# A minibinder against a PilZ domain-containing protein

The starting design is a 71-residue minibinder that lays its first strand alongside a strand of the target, a PilZ domain-containing protein from Novosphingobium.

Target: MLVKRAAGHEGNSWGAAPRGPVITATYRRGVLRAKVSVSELTCRSARIDSMDAVKPGMLVWITLPGLEARPATVDWTSGFTAGLSFEAPLHPAILDAILDGRIGSVH

Starting design: QFYLFYDYMFKLELTYIDENGNERVLRLLVAIEKKKNGEVEVFVRAEKPPTKQEKKLIRKIVKILKKLFKQ

This is the structural model for those sequences.
Amino acid sequence: MLVKRAAGHEGNSWGAAPRGPVITATYRRGVLRAKVSVSELTCRSARIDSMDAVKPGMLVWITLPGLEARPATVDWTSGFTAGLSFEAPLHPAILDAILDGRIGSVH
Amino acid sequence: QFYLFYDYMFKLELTYIDENGNERVLRLLVAIEKKKNGEVEVFVRAEKPPTKQEKKLIRKIVKILKKLFKQ
């Protein structure tokens, strides 16, 4: 049996070459809490990789570094990735601070 | 309450030969939790529902990963 590690794929692989900033956030759906990796973060949206299998239309809560949990709706899924829309957009200055690493810790 | 807190999370892609001799790919999302007592817990999510053969492969991989991350 041959096992290959898929280095370089997008997601939480610390040994991979990530495309743009990847942020660790806390995720909640109902009673389930988990960590997720967040990429392609904008004021209105985010992509997440998650162990939780979600479907479009589901309500989830994302806690970005330095912020309180905020509600988001799952727009689409592809493989392990889900696209989220925030109910309330992030302020552009806060977004910039998160992307620049000026706000918060991983937890 | 249900908590999924991980120390590591990464993707694995496995190439194997099925019972018919065809090359197949299994894609997994893996999460690792190192517990205080030194035990390692491995969580695996397959991209598609795994076949019977793939479930056996996943069990072998979990065993290997537990050994690699054990303190």

Binder Phe2 and Leu4 form backbone hydrogen bonds with the target's Val31–Arg33 stretch. Binder Lys11 makes a salt bridge with target Asp49, while binder Leu29 and Arg45 lie against target Met51 and Phe80. All structures and binding outcomes here are computational estimates, and none has been measured. Each mutant is built on, and compared with, the best design so far, called the incumbent.

## M9D and L28Q

Binder Met9 grazes target Ser37, Asp49 and Met51, and binder Leu28 grazes target Phe80. The mutant ranks lower, and its placement is uncertain. A carboxylate near target Asp49 may be repelled, though the loss of a hydrophobic side chain at 28 could also matter.

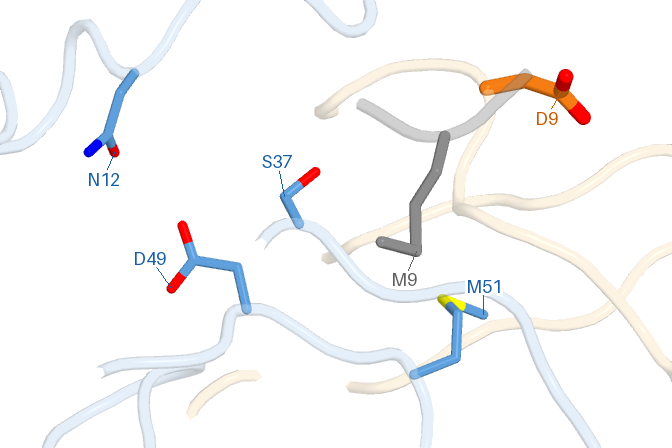
M9D near target Ser37, Asp49 and Met51, with the old side chain gray, the new one orange and target residues blue. In every panel, a dashed line is a polar contact in that particular model; the text follows the consensus of the predictions, so the two can differ.

## L12W and T15F

Binder Leu12 rests against target Arg5, and binder Thr15 brushes target Leu2. The predicted effect is neutral, so the incumbent stays. Phe15 takes over the Arg5 contact and pairs its backbone with target Val3, while Trp12 only skims target Trp14. Gains and losses may cancel.

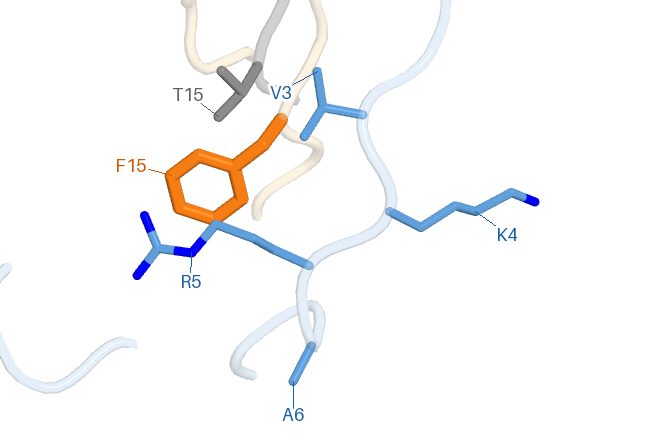
T15F beside target Val3, Lys4, Arg5 and Ala6.

## Y6E and F10N

Binder Tyr6 leans on target Lys35, whereas binder Phe10 has no consistent partner. By the score this mutant is inferior, and it cannot be positioned reliably. Glutamate could in principle pair with lysine, but losing two aromatic rings may cost more, at the interface or within the binder.

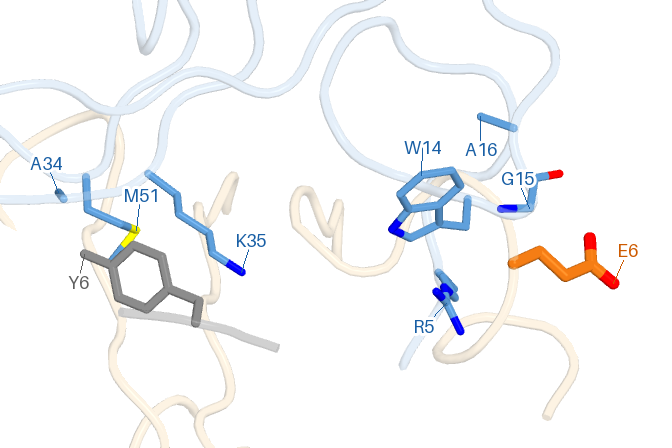
Y6E overlaid on the incumbent's pose, near target Ala34, Lys35 and Met51.

## A31G and E47D

Binder Ala31 contacts target Met51, and binder Glu47 contacts target Phe80. Predicted affinity increases, and both substitutions are carried forward.

Gly31 has little contact with Met51, and Asp47 stays against Phe80. The binder shifts, bringing its Met9 onto target Val36, its Lys11 onto target Phe80 and its Leu29 onto target Asp49. Smaller side chains may allow a closer fit, but neither substitution can be credited alone.

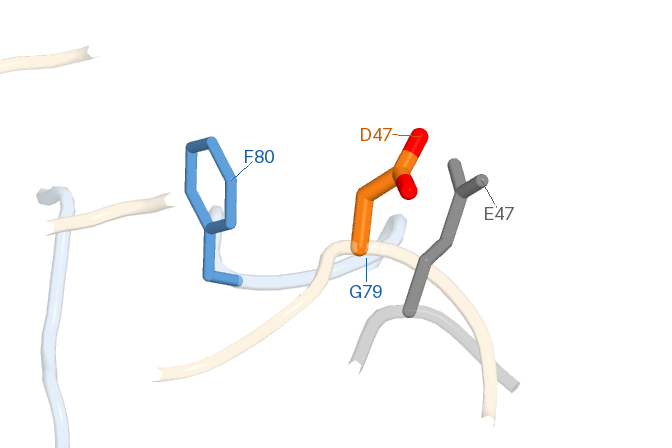
E47D beside target Gly79 and Phe80.

## Y3E and K60L

Binder Tyr3 lies against target Arg33, while binder Lys60, in the helix, makes no lasting target contact. The mutant ranks level with the incumbent and is not kept. Glu3 forms a salt bridge with Arg33, and a shift brings binder Phe5 onto target Thr26, Arg33 and Ala34. However, binder Gln1 loses its hydrogen bond to Arg33, which may offset these gains.

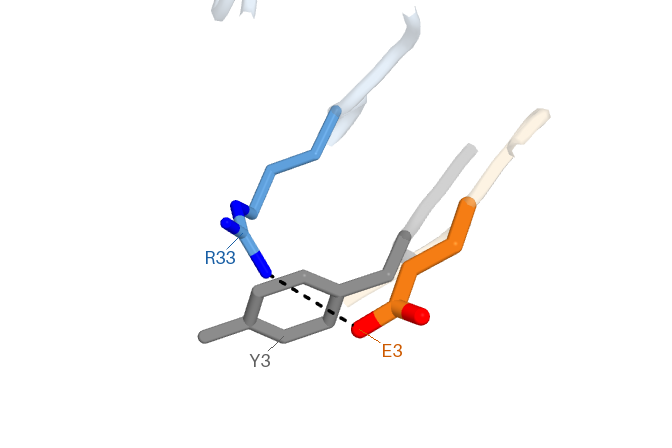
Y3E beside target Arg33.

## Y3F and R45E

Binder Tyr3 again starts against target Arg33. Binder Arg45 hydrogen-bonds to the backbone of target Ser50, Asp52 and Gly79 and contacts target Met51, Ala53 and Phe80. The predicted effect is strongly negative, with no dependable binding mode. Y3F removes only a hydroxyl, so R45E is the likelier cause: arginine can donate hydrogen bonds to backbone carbonyls, and a carboxylate cannot.

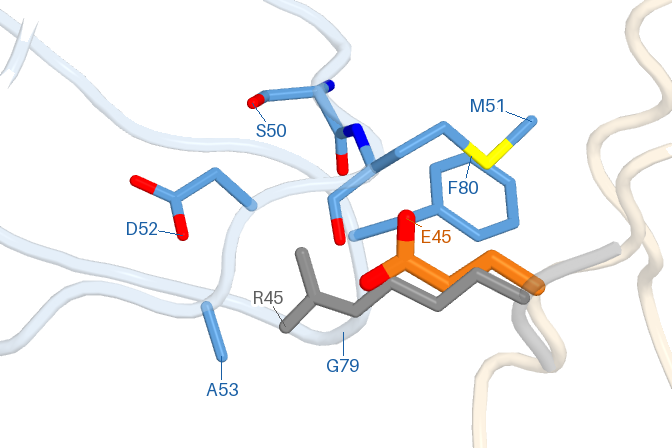
R45E overlaid on the incumbent's pose, near target Ser50–Ala53, Gly79 and Phe80.

## T15I and D47E

Binder Thr15 lightly touches target Val3 and Arg5, and binder Asp47 sits against target Phe80. Predicted affinity decreases. Yet Ile15 meets target Lys4, Glu47 retains Phe80, and binder Tyr6 gains a hydrogen bond to the backbone of target Lys35. These contacts do not explain the decline, though undoing E47D may contribute.

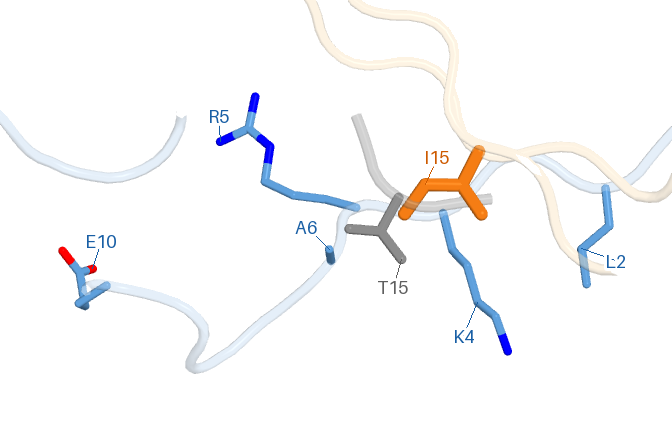
T15I near target Leu2, Lys4, Arg5 and Ala6.

## F2L, L14E and L29N

Binder Phe2 pairs its backbone with target Val31 and Arg33 and leans on Val31. Binder Leu14 now lacks a regular partner, while binder Leu29 covers target Asp49, Ser50, Met51 and Phe80. The mutant ranks far lower, and the model cannot place it with confidence. Asparagine seems a poor match for the nonpolar Met51 and Phe80, but the other substitutions may share the blame.

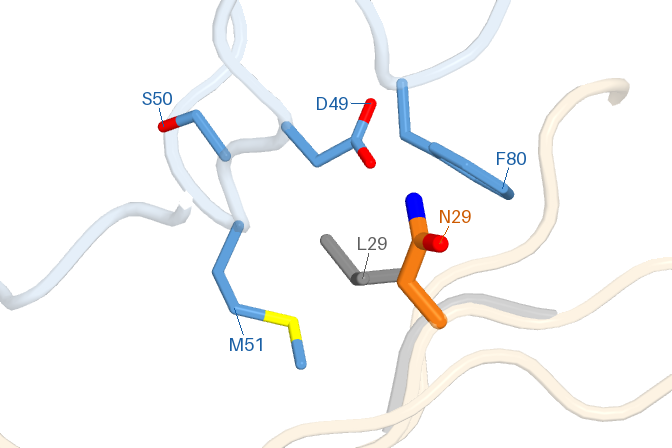
L29N overlaid on the incumbent's pose, near target Asp49–Met51 and Phe80.

## L14Y, T15W and L29M

Binder Leu14 is clear of the target, Thr15 grazes target Val3 and Arg5, and Leu29 covers the patch around target Met51 and Phe80. The result is markedly inferior by the score, with an unresolved pose. Methionine is hydrophobic, so leucine's branched shape may matter at 29. Alternatively, two bulky neighboring rings may disturb the binder's second strand.

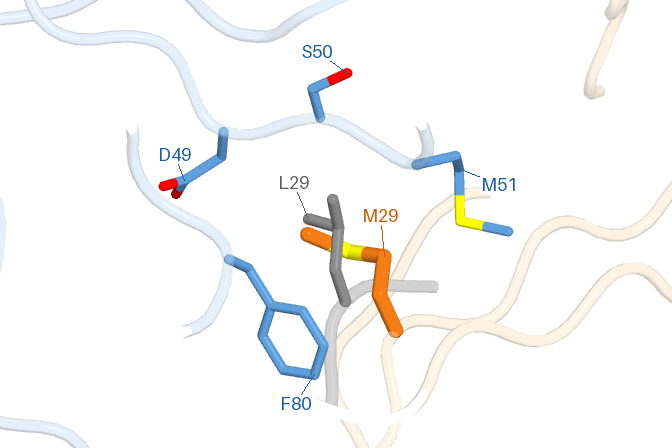
L29M beside target Asp49–Met51 and Phe80.

## Y3N, L14I and E33I

Binder Tyr3 contacts target Arg33, while binder Leu14 and Glu33 have no persistent target partners. The predicted effect is positive, and this mutant becomes the incumbent.

Asn3 only brushes Arg33, Ile14 skims target Leu2 and Val3, and binder Ile33 stays out of contact. The pose shifts: binder Phe5 settles onto target Thr26, Arg33 and Ala34, and binder Tyr6 leaves target Lys35. A similar Phe5 gain brought no net benefit with Y3E and K60L, so it is an incomplete explanation. Isoleucine favors β-strands and may also steady the binder's sheet.

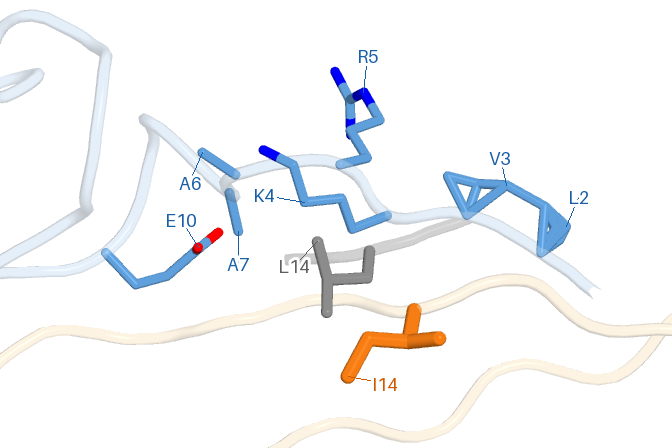
L14I near target Leu2, Val3, Lys4 and Arg5.

## F5A and R45P

Binder Phe5 spans target Thr26 and Arg33–Lys35, and binder Arg45 still bonds to the backbone of target Ser50, Asp52 and Gly79. Predicted affinity decreases sharply, and no trustworthy complex emerges. Alanine gives up the ring's surface, while proline cannot donate hydrogen bonds and tends to disrupt strands. Either could be enough.

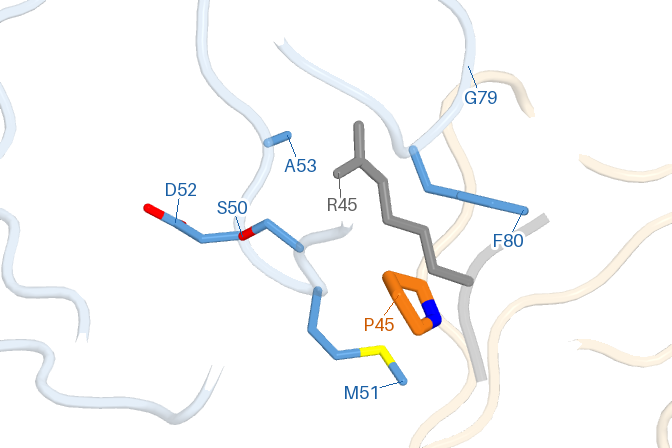
R45P overlaid on the incumbent's pose, near target Ser50–Ala53, Gly79 and Phe80.

## Y6F and M9L

Binder Tyr6 now rests on target Met51, and binder Met9 on target Val36 and Ser37. This mutant is superior by the score, so both substitutions are kept. Phe6 and Leu9 retain the same partners, and binder Phe5 loses target Thr26, so the contacts alone do not explain the gain. Plausibly, a ring without a hydroxyl suits Met51, or the less flexible leucine fits better against Val36.

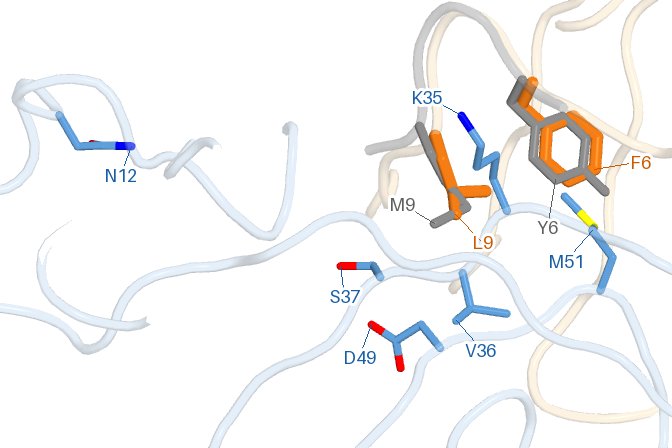
M9L and Y6F near target Lys35, Val36, Ser37 and Met51.

## F2N and E13P

Binder Phe2 contacts target Val31 and pairs its backbone with Val31 and Arg33, while binder Glu13 grazes target Ala6. The predicted effect is negative. Asn2 keeps only the Arg33 pairing, Pro13 loses touch with the target, and binder Gln1 leaves target Arg33. The end of the paired strand probably frays, and proline may also distort the second strand.

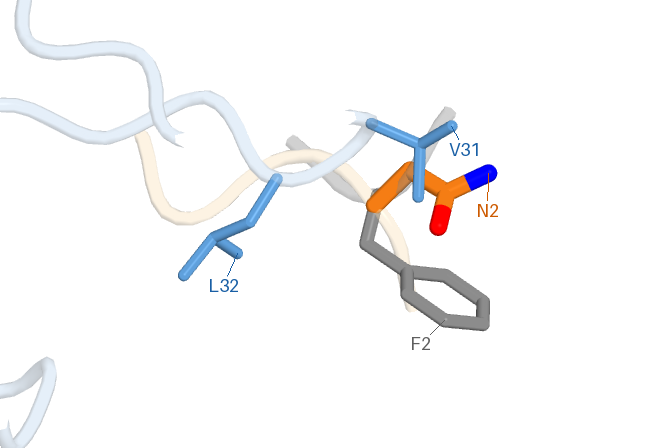
F2N beside target Val31 and Leu32.

## F2Y and L57F

Binder Phe2 again starts on target Val31, and binder Leu57, in the helix, has no stable target contact. Predicted affinity is essentially unchanged, and the incumbent stands. Tyr2 preserves the backbone pairing and leans on target Leu32, suggesting that either ring can serve. Phe57 reaches target Met1 and Val3, and the binder's Lys11, Tyr16 and Ile17 also gain contacts near the target's N-terminus, with no evident net benefit.

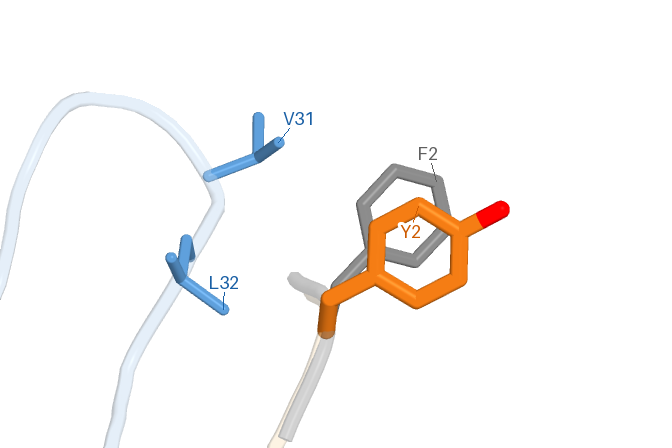
F2Y beside target Val31 and Leu32.

## L4S, E13V and A46K

Binder Leu4 contacts target Leu32 and Ala34 and pairs its backbone with target Arg33 and Lys35. Binder Glu13 brushes target Ala6, and binder Ala46 brushes target Phe80. The mutant ranks much lower, with its orientation in doubt. Serine likely strips hydrophobic support from the strand pairing, although the other substitutions may contribute.

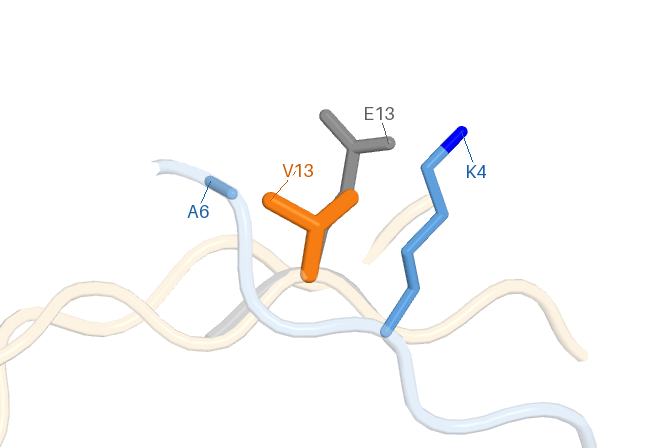
E13V overlaid on the incumbent's pose, near target Lys4 and Ala6.

## F6M and E13S

Binder Phe6 lies against target Met51, and binder Glu13 just reaches target Ala6. The predicted effect is large and negative. Met6 only skims target Lys35 and Met51, and Ser13 makes no sustained contact. A flexible chain may cover Met51 less well than a ring. However, every mutant that replaces Glu13 ranks lower, so that residue may matter more than its contacts suggest.

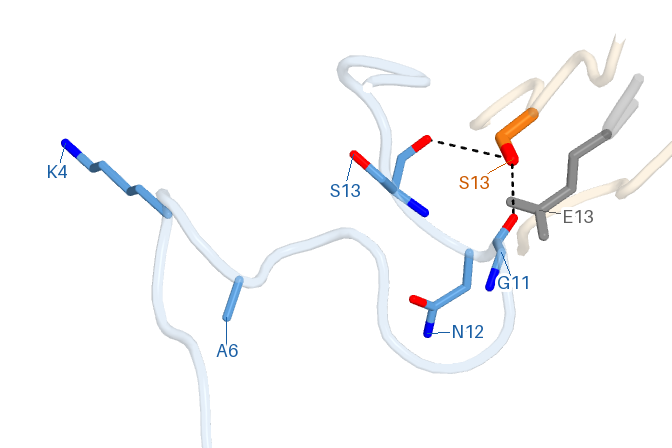
E13S near target Lys4, Ala6 and Gly11–Ser13.

## The final design and what the target favors

The best design is the Y6F and M9L mutant, which also carries Y3N, L14I, A31G, E33I and E47D. It ranks far higher than the start, and its interface is predicted with confidence.

Final design: QFNLFFDYLFKLEITYIDENGNERVLRLLVGIIKKKNGEVEVFVRADKPPTKQEKKLIRKIVKILKKLFKQ

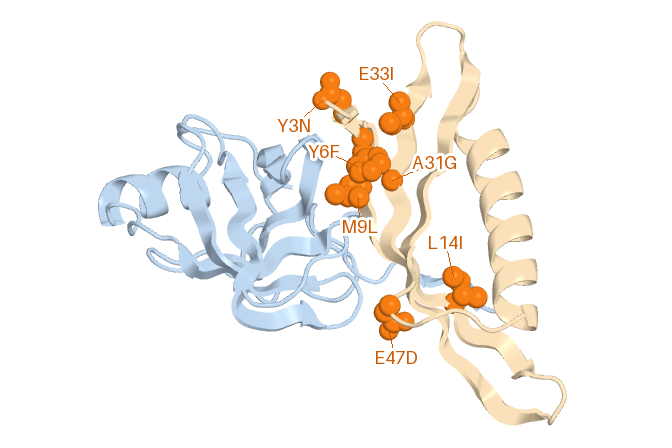
The final complex, with the target pale blue, the binder pale orange and side chains that differ from the start as orange spheres.

The predictions favor a binder strand paired with target Val31–Lys35, supported by an aromatic ring at binder position 2, leucine at 4 and phenylalanine at 5. They also favor hydrophobic cover from binder Phe6, Leu29 and Phe43 over target Met51, and from binder Leu9 against target Val36. Binder Lys11 supplies a positive charge for target Asp49, and binder Arg45 donates hydrogen bonds to the target backbone at Ser50, Asp52 and Gly79. Nearby, the smaller Gly31 and Asp47 are favored as a pair in the binder.

Since substitutions always come in groups, individual preferences remain inferences. The predictions argue against polar replacements at binder positions 2, 4, 6, 9 and 29, methionine at 6 or 29, and loss of Phe5, Arg45 or possibly Glu13. Extra contacts with the target's N-terminal segment bring no clear predicted advantage on their own.